# Redesigning a minibinder against EutP

The target was the ethanolamine utilization protein EutP from Thermodesulfobacteriota.

Target sequence: MKKMMLVGETRSGKSSLIKALSDGEYIPRRAMAVEYYGQFINTPGEFLENSRFYHALITSSADCQILALVLDATRKSSLFPPLFVSMFNRKIVGVVTNINASTADVGRAEQFLRSAGAKVVVCVCAESGEGLDSLREMLN

Starting binder: QMTEKEEFQEIFKQISDITPDMSDEDLEEYDKEYHSALDTLDFEKFKEAMSKVIEKFEEKRKKQ

Folding the sequences together gives this model.
Amino acid sequence: MKKMMLVGETRSGKSSLIKALSDGEYIPRRAMAVEYYGQFINTPGEFLENSRFYHALITSSADCQILALVLDATRKSSLFPPLFVSMFNRKIVGVVTNINASTADVGRAEQFLRSAGAKVVVCVCAESGEGLDSLREMLN
Amino acid sequence: QMTEKEEFQEIFKQISDITPDMSDEDLEEYDKEYHSALDTLDFEKFKEAMSKVIEKFEEKRKKQ
Repeated sequence: MKKMMLVGETRSGKSSLIKALSDGEYIPRRAMAVEYYGQFINTPGEFLENSRFYHALITSSADCQILALVLDATRKSSLFPPLFVSMFNRKIVGVVTNINASTADVGRAEQFLRSAGAKVVVCVCAESGEGLDSLREMLN
Repeated sequence: QMTEKEEFQEIFKQISDITPDMSDEDLEEYDKEYHSALDTLDFEKFKEAMSKVIEKFEEKRKKQ
């Protein structure tokens, strides 16, 4: 069984994704700390939002096989710098969330994730379950 | 000659060398400048902006 670390800004859907992939039992803590839950490593959005915390992301990524870059499809900008994945020596997946929202622009979100260096991008809706099987297969 | 991946890694190594020594005020300023540098999908522009930011805070570090 492989472990996935999730990186994304606050409210990008990381916790909802963990809940959907782990049978609805995950309850995120309200602490600025990395959380380990089953196959998942949830990182605070603040660790992406403030580049001085990128060392914590690098350190925690040693515990995972898969790094997921999570971006909400309604965002008009990205906090992932170009080539962001270069900091990590892990398999990368881009995850676009909230794809059914009225203001979603999946193409824009995919472009942001590809600019960050994600070559594989999966589009998901945690509420409907759309796209989650691709992530479950990577976790096997 | 360095690849773009190696250039990105070098930027972050330099940032990791200087940020632990920054005051709270300097960190807030650094974060604002970093977010201003994030505006493009263009690595060359990001690299140029970050080079200036790193040089600025390296100079502040030496004067302390």

All structures and binding effects here were computed rather than measured, and could be mistaken.

## 1. Tyr30Ser and His35Tyr

With Tyr30Ser and His35Tyr included, the binder was predicted to underperform the starting design. From helix 2, Tyr30 had hydrogen-bonded to the target's Ser51, while His35 had bonded to the backbone of its Glu49 and rested against Leu79. The new design could not be placed reliably, so neither swap could be singled out.

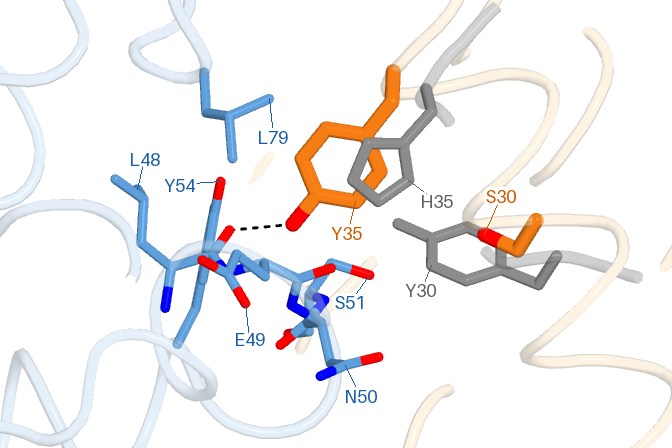
His35Tyr and Tyr30Ser near the target's Glu49, Ser51 and Leu79, with old side chains gray, new ones orange and target residues blue. The close-ups each come from a single predicted structure, whose polar contacts are dashed; the description keeps to bonds found in a majority of the models.

## 2. Phe12Gly and Leu38Gly

The Phe12Gly, Leu38Gly variant behaved as a compromised binder in the modelling. Phe12, on helix 1, had covered the target's Tyr54 and Met87, and Leu38, on helix 2, its Leu79 and Pro81. No convincing complex emerged. Glycine removes such nonpolar packing and destabilizes helices, and either effect could have contributed.

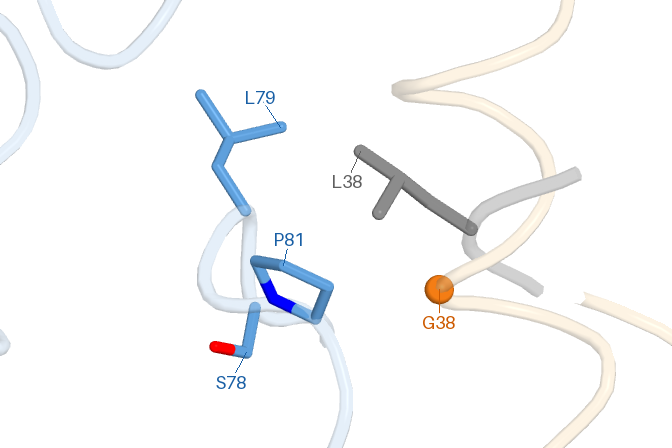
Leu38Gly, laid onto the earlier design's pose, beside the target's Leu79 and Pro81.

## 3. Phe8Leu and Phe43Leu

Introducing Phe8Leu and Phe43Leu decreased the predicted affinity. Phe8, on helix 1, had nestled among the target's Pro81, Phe84 and Met87, and Phe43, on helix 3, had met its Leu83. The variant's position was uncertain, but the shorter, branched leucines may have filled this hydrophobic patch less well.

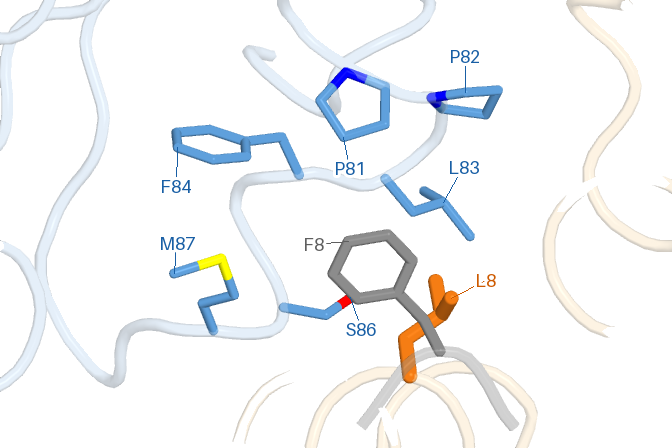
Phe8Leu among the target's Pro81, Phe84 and Met87.

## 4. Glu4Lys and Tyr30Phe

Glu4Lys with Tyr30Phe gave a binder predicted to be tighter than the starting design. Lys4, early in helix 1, only grazed the target's Leu83, where glutamate had packed, and Phe30 gave up the hydrogen bond to its Ser51. However, the binder's Asp31 now bonded to Ser51's side chain and backbone, and Phe43 reached the target's Pro82. Removing the tyrosine hydroxyl may have freed Ser51 for a better partner, though neither swap was tested alone. Both were carried forward.

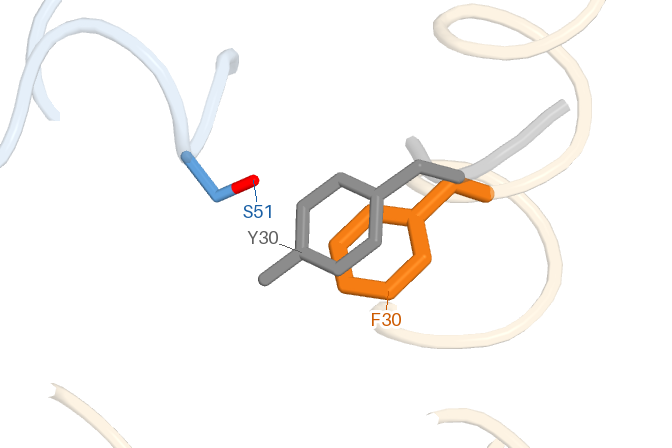
Tyr30Phe beside the target's Ser51.

## 5. Phe8Met and Gln9Tyr

Phe8Met and Gln9Tyr likely made the binder neither tighter nor looser than the best design so far. Met8 kept the target's Pro81 and Leu83 but lost Phe84, Ser86 and Met87. Tyr9 merely brushed Ser86 and Met87, whereas glutamine had hydrogen-bonded to the Ser86 backbone. These thinner contacts did not explain the tie. Neither swap was kept.

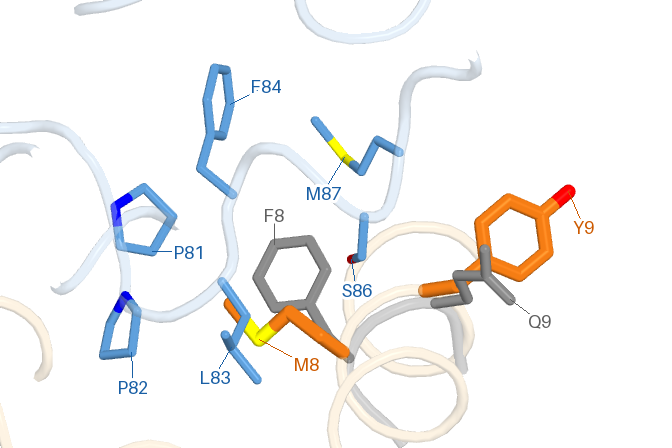
Phe8Met and Gln9Tyr along the target's Pro81 to Met87 stretch.

## 6. Lys5Tyr and Thr40Met

Placed in the best design so far, Lys5Tyr and Thr40Met shifted predicted binding sharply for the worse. Lys5, on helix 1, had leaned on the target's Ser86, and Thr40, in the loop after helix 2, had scarcely reached its Pro82. With no dependable model of the new complex, these modest contacts left the large drop unexplained.

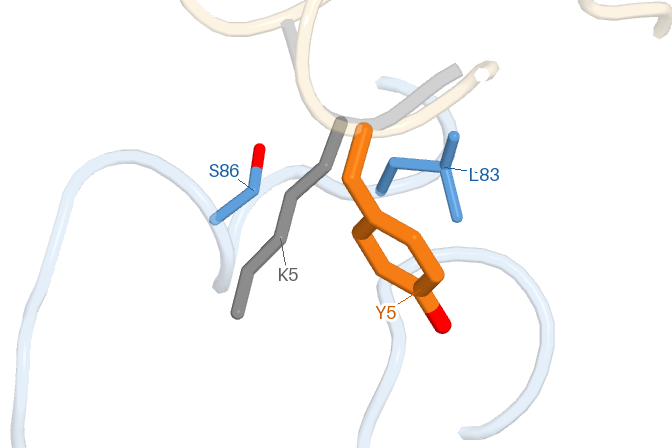
Lys5Tyr near the target's Leu83 and Ser86.

## 7. Lys4Leu and Leu38Gln

Carrying Lys4Leu and Leu38Gln, the binder was expected to fall far short of the best design so far. Lys4 had made only glancing contact with the target's Leu83, whereas Leu38 had sat against its Leu79 and Pro81. No clear binding mode was found. A polar amide on that greasy surface seemed the likelier culprit, in keeping with the earlier loss involving glycine there.

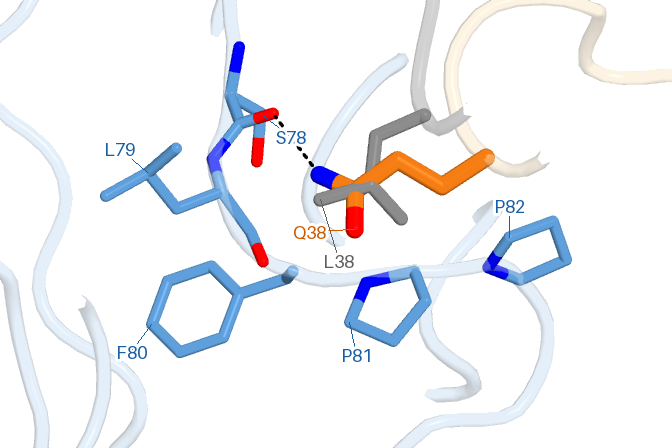
Leu38Gln beside the target's Leu79 and Pro81.

## 8. Ile15Met and Leu41Pro

The Ile15Met, Leu41Pro variant was modelled as an improved binder. Met15, on helix 1, just skimmed the target's Ser51, as isoleucine had. Pro41 lost leucine's packing on the target's Ser115 but kept the backbone hydrogen bond to it, along with contact with Gln111 and Phe112. The contacts offered no explanation for the gain, although proline may have stiffened the loop before helix 3. Both swaps were retained.

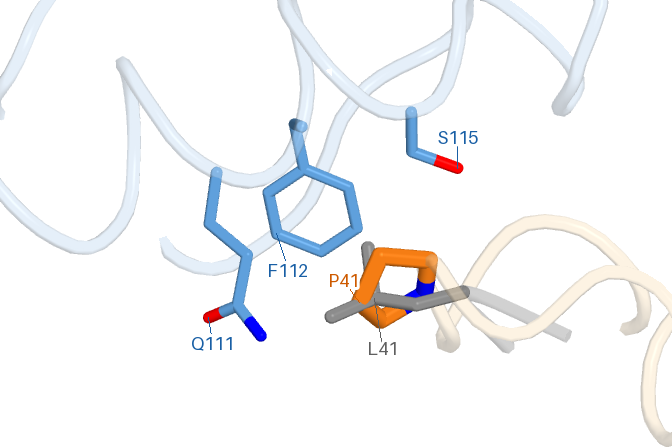
Leu41Pro facing the target's Gln111, Phe112 and Ser115.

## 9. Asp31Ser and Phe46Tyr

Introducing Asp31Ser and Phe46Tyr greatly decreased the computed affinity. Asp31 had gripped the side chain and backbone of the target's Ser51, and Phe46, on helix 3, had lain against its Pro81 and Pro82. The variant did not settle convincingly on the target. Serine might have been too short for those bonds, or the tyrosine hydroxyl awkward to bury.

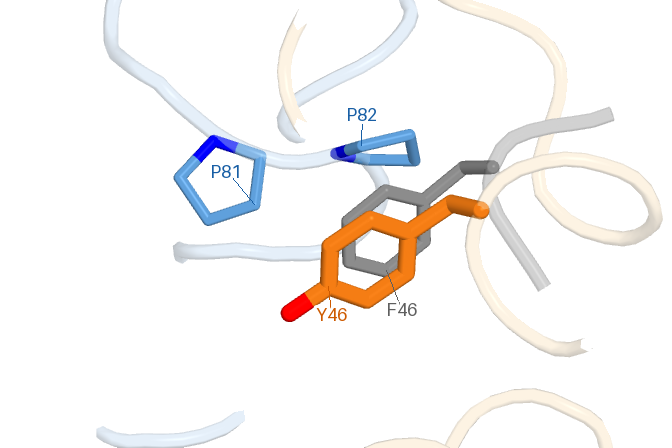
Phe46Tyr next to the target's Pro81 and Pro82.

## 10. Asp31Phe and Asp39Asn

For Asp31Phe with Asp39Asn, the prediction was much looser binding than for the best design so far. Asp39, just past helix 2, had been only marginally in touch with the target's Ser77 and Phe112. No trustworthy placement emerged, but position 31 was the stronger suspect, since a phenyl ring cannot supply aspartate's hydrogen bonds to the target's Ser51.

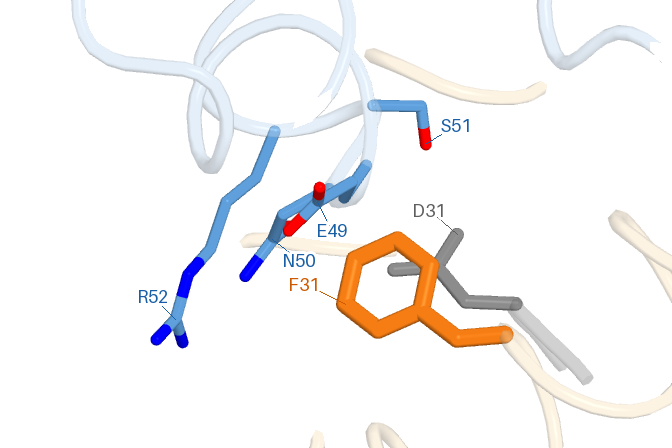
Asp31Phe beside the target's Asn50 and Ser51.

## 11. Leu27Lys and Leu38Gln

Leu27Lys and Leu38Gln likely made the binder far looser than the best design so far. Leu27, on helix 2, had lain against the target's Arg52, which a lysine might repel. Gln38 again brought a polar group to the target's Leu79 and Pro81. The new complex was too uncertain to read, but this repeated loss strengthened the case for leucine at 38.

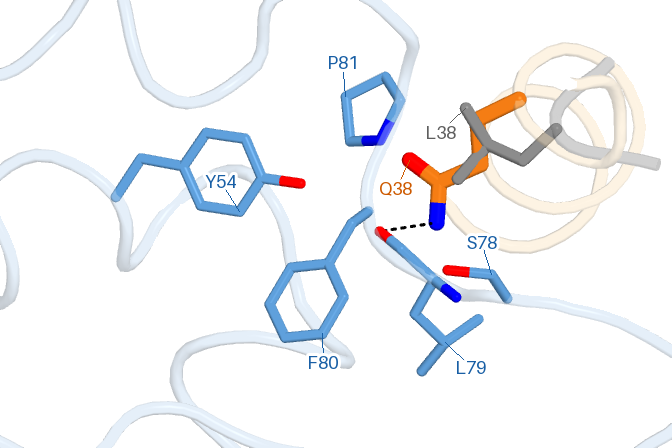
Leu38Gln near the target's Tyr54, Leu79 and Pro81.

## 12. Phe12Tyr and Tyr34Val

Phe12Tyr and Tyr34Val moved predicted binding strongly in the unfavorable direction. Phe12 had fitted among the target's Tyr54, Ile58 and Met87. Tyr34, on helix 2, had contacted the target's Ser51 and Tyr54, hydrogen-bonding to the latter. Without a reliable model, a buried hydroxyl at 12 and the loss of reach and polarity at 34 both remained plausible causes.

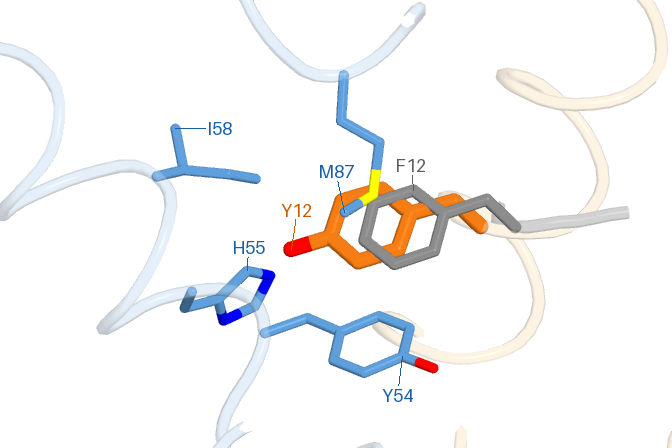
Phe12Tyr among the target's Tyr54, Ile58 and Met87.

## 13. Asp31Gln and Pro41Val

With Asp31Gln and Pro41Val in place, the binder was predicted to trail the best design so far by a wide margin. Gln31 preserved the bonds to the target's Ser51 and added packing and hydrogen bonding with its Asn50. Val41 kept the backbone bond to the target's Ser115 and the contact with Phe112, but traded Gln111 for packing on Ser115. Nothing here accounted for so large a drop, though aspartate's charge or proline's rigidity may have mattered.

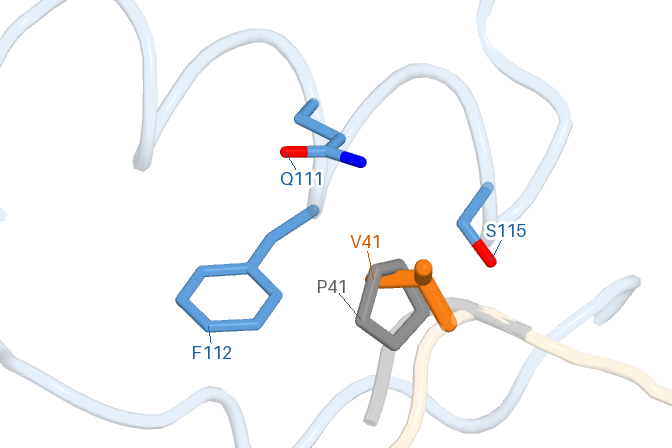
Pro41Val facing the target's Gln111, Phe112 and Ser115.

## 14. Phe8Tyr and Phe43Trp

The Phe8Tyr, Phe43Trp variant came out of the calculation as a severely compromised binder. Phe8 had been surrounded by the target's Pro81, Leu83, Phe84 and Met87, and Phe43 had covered its Pro82 and Leu83. No credible complex was obtained. Both replacements were larger and more polar, which this nonpolar patch perhaps could not accommodate.

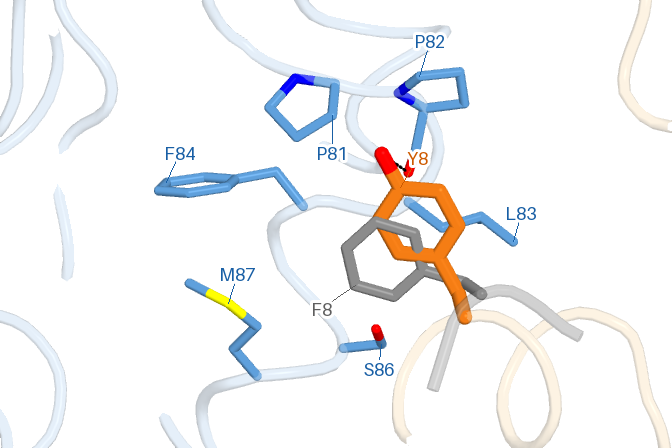
Phe8Tyr among the target's Pro81, Leu83, Phe84 and Met87.

## 15. Tyr34Phe and Asp39Asn

Introducing Tyr34Phe and Asp39Asn cut the predicted affinity steeply. Phe34 stayed against the target's Ser51 and Tyr54 and picked up Pro81, but lost the hydrogen bond to Tyr54. Asn39 only grazed the target's Ser77, and the binder's Pro41 lost its packing on Gln111 and Phe112. As with valine, position 34 may have missed having a polar tip.

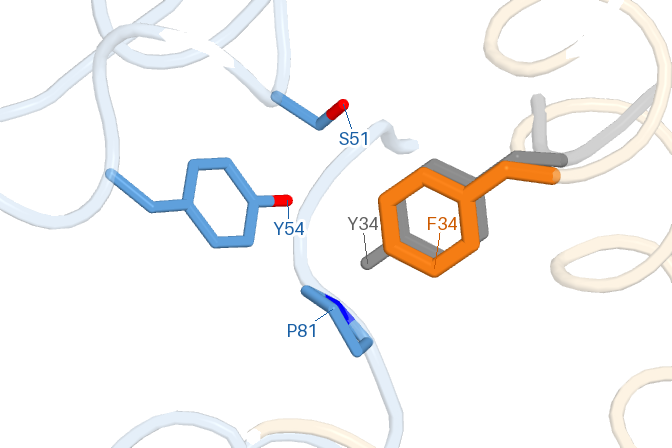
Tyr34Phe beside the target's Ser51, Tyr54 and Pro81.

## 16. Tyr34Arg and Asp39Asn

Tyr34Arg with Asp39Asn was predicted to bind more tightly than the best design so far. Arg34 left the target's Tyr54 and hydrogen-bonded to its Glu49 backbone, staying against Ser51, while Asn39 settled onto Ser77. The binder's Phe8, Met15 and Asp31 gained contact with the target's Ser86, Tyr54 and Asn50, respectively, although Lys5 lost Ser86.

This design differed from the previous one only at position 34, so with Asn39 present, arginine was clearly favored over phenylalanine, probably as a long hydrogen-bond donor. Asn39's own contribution remained unknown. Both swaps were kept.

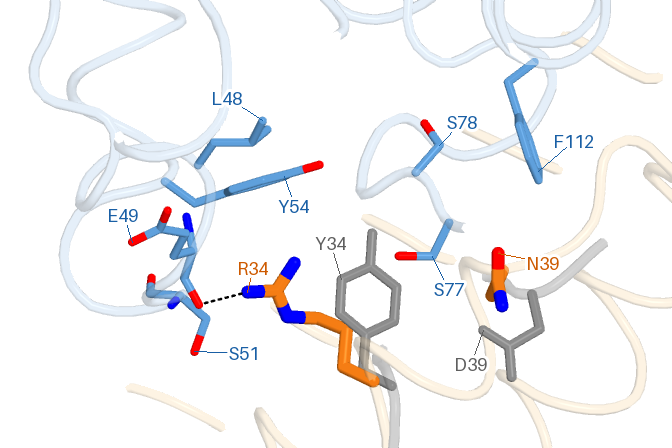
Tyr34Arg and Asp39Asn near the target's Glu49, Ser51, Tyr54 and Ser77.

## 17. Gln9Leu and Thr19Val

Gln9Leu and Thr19Val, both on helix 1, likely made the binder tighter than the best design so far. Leu9 exchanged a hydrogen bond to the target's Ser86 backbone for packing on that residue, and Val19 pressed against its Ser51, which threonine had hardly reached. The binder's Lys5 regained Ser86, and Arg34 switched from packing on Ser51 to hydrogen-bonding with it. Snugger nonpolar contact may have helped, though the swaps could not be credited separately. Both were carried forward.

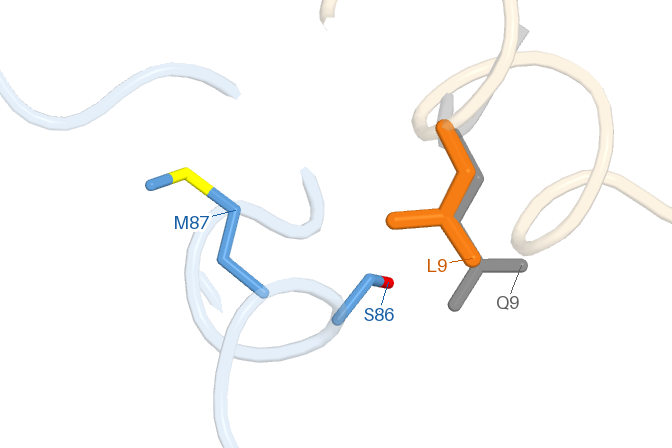
Gln9Leu beside the target's Ser86 and Met87.

## The final design

The best design overall combined Glu4Lys, Gln9Leu, Ile15Met, Thr19Val, Tyr30Phe, Tyr34Arg, Asp39Asn and Leu41Pro. It was predicted to bind far better than the start, with a confidently modelled interface.

Final binder: QMTKKEEFLEIFKQMSDIVPDMSDEDLEEFDKERHSALNTPDFEKFKEAMSKVIEKFEEKRKKQ

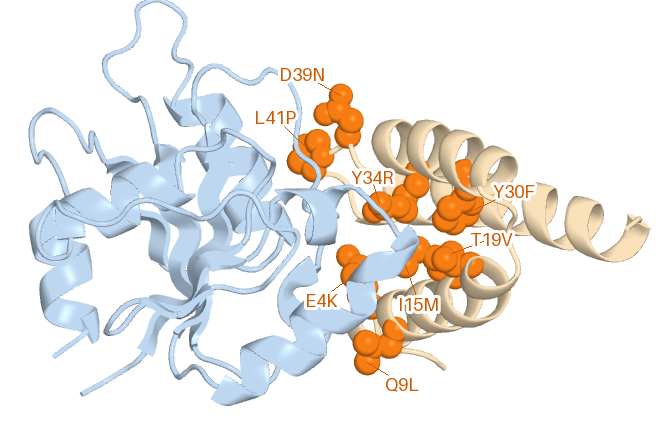
The final complex, with the target pale blue, the binder pale orange and side chains that differ from the start as orange spheres.

## What the target wants

The predictions favored nonpolar side chains over the target's Leu79 to Met87 stretch, supplied by the binder's Phe8, Leu38, Phe43 and Phe46, with Phe12 bridging to the target's Tyr54 and Ile58. Methionine was tolerated at 8 alongside Tyr9. Leu9 and Lys5 covered the target's Ser86.

Around the target's Leu48 to Ser51, they favored hydrogen bonding from Asp31, Arg34 and His35, with nonpolar Val19 and Phe30 flanking Ser51 and Met15 against Tyr54. In the final model, the target's Arg52 met Leu27, a salt bridge from Asp24 and the backbone of Met22, while its His55 bonded to Ser16. The binder's loop placed Asn39 on the target's Ser77 and Pro41 on its Gln111, with a backbone bond to Ser115.

Because swaps came in pairs, the warnings are tentative. The predictions argued against glycine or glutamine at 38, replacing Asp31, nonpolar residues at 34, and lysine facing the target's Arg52. They also disfavored exchanging the interface phenylalanines at 8, 12, 43 and 46 for bulkier, more polar rings, or trimming them to leucine or glycine where that was tried.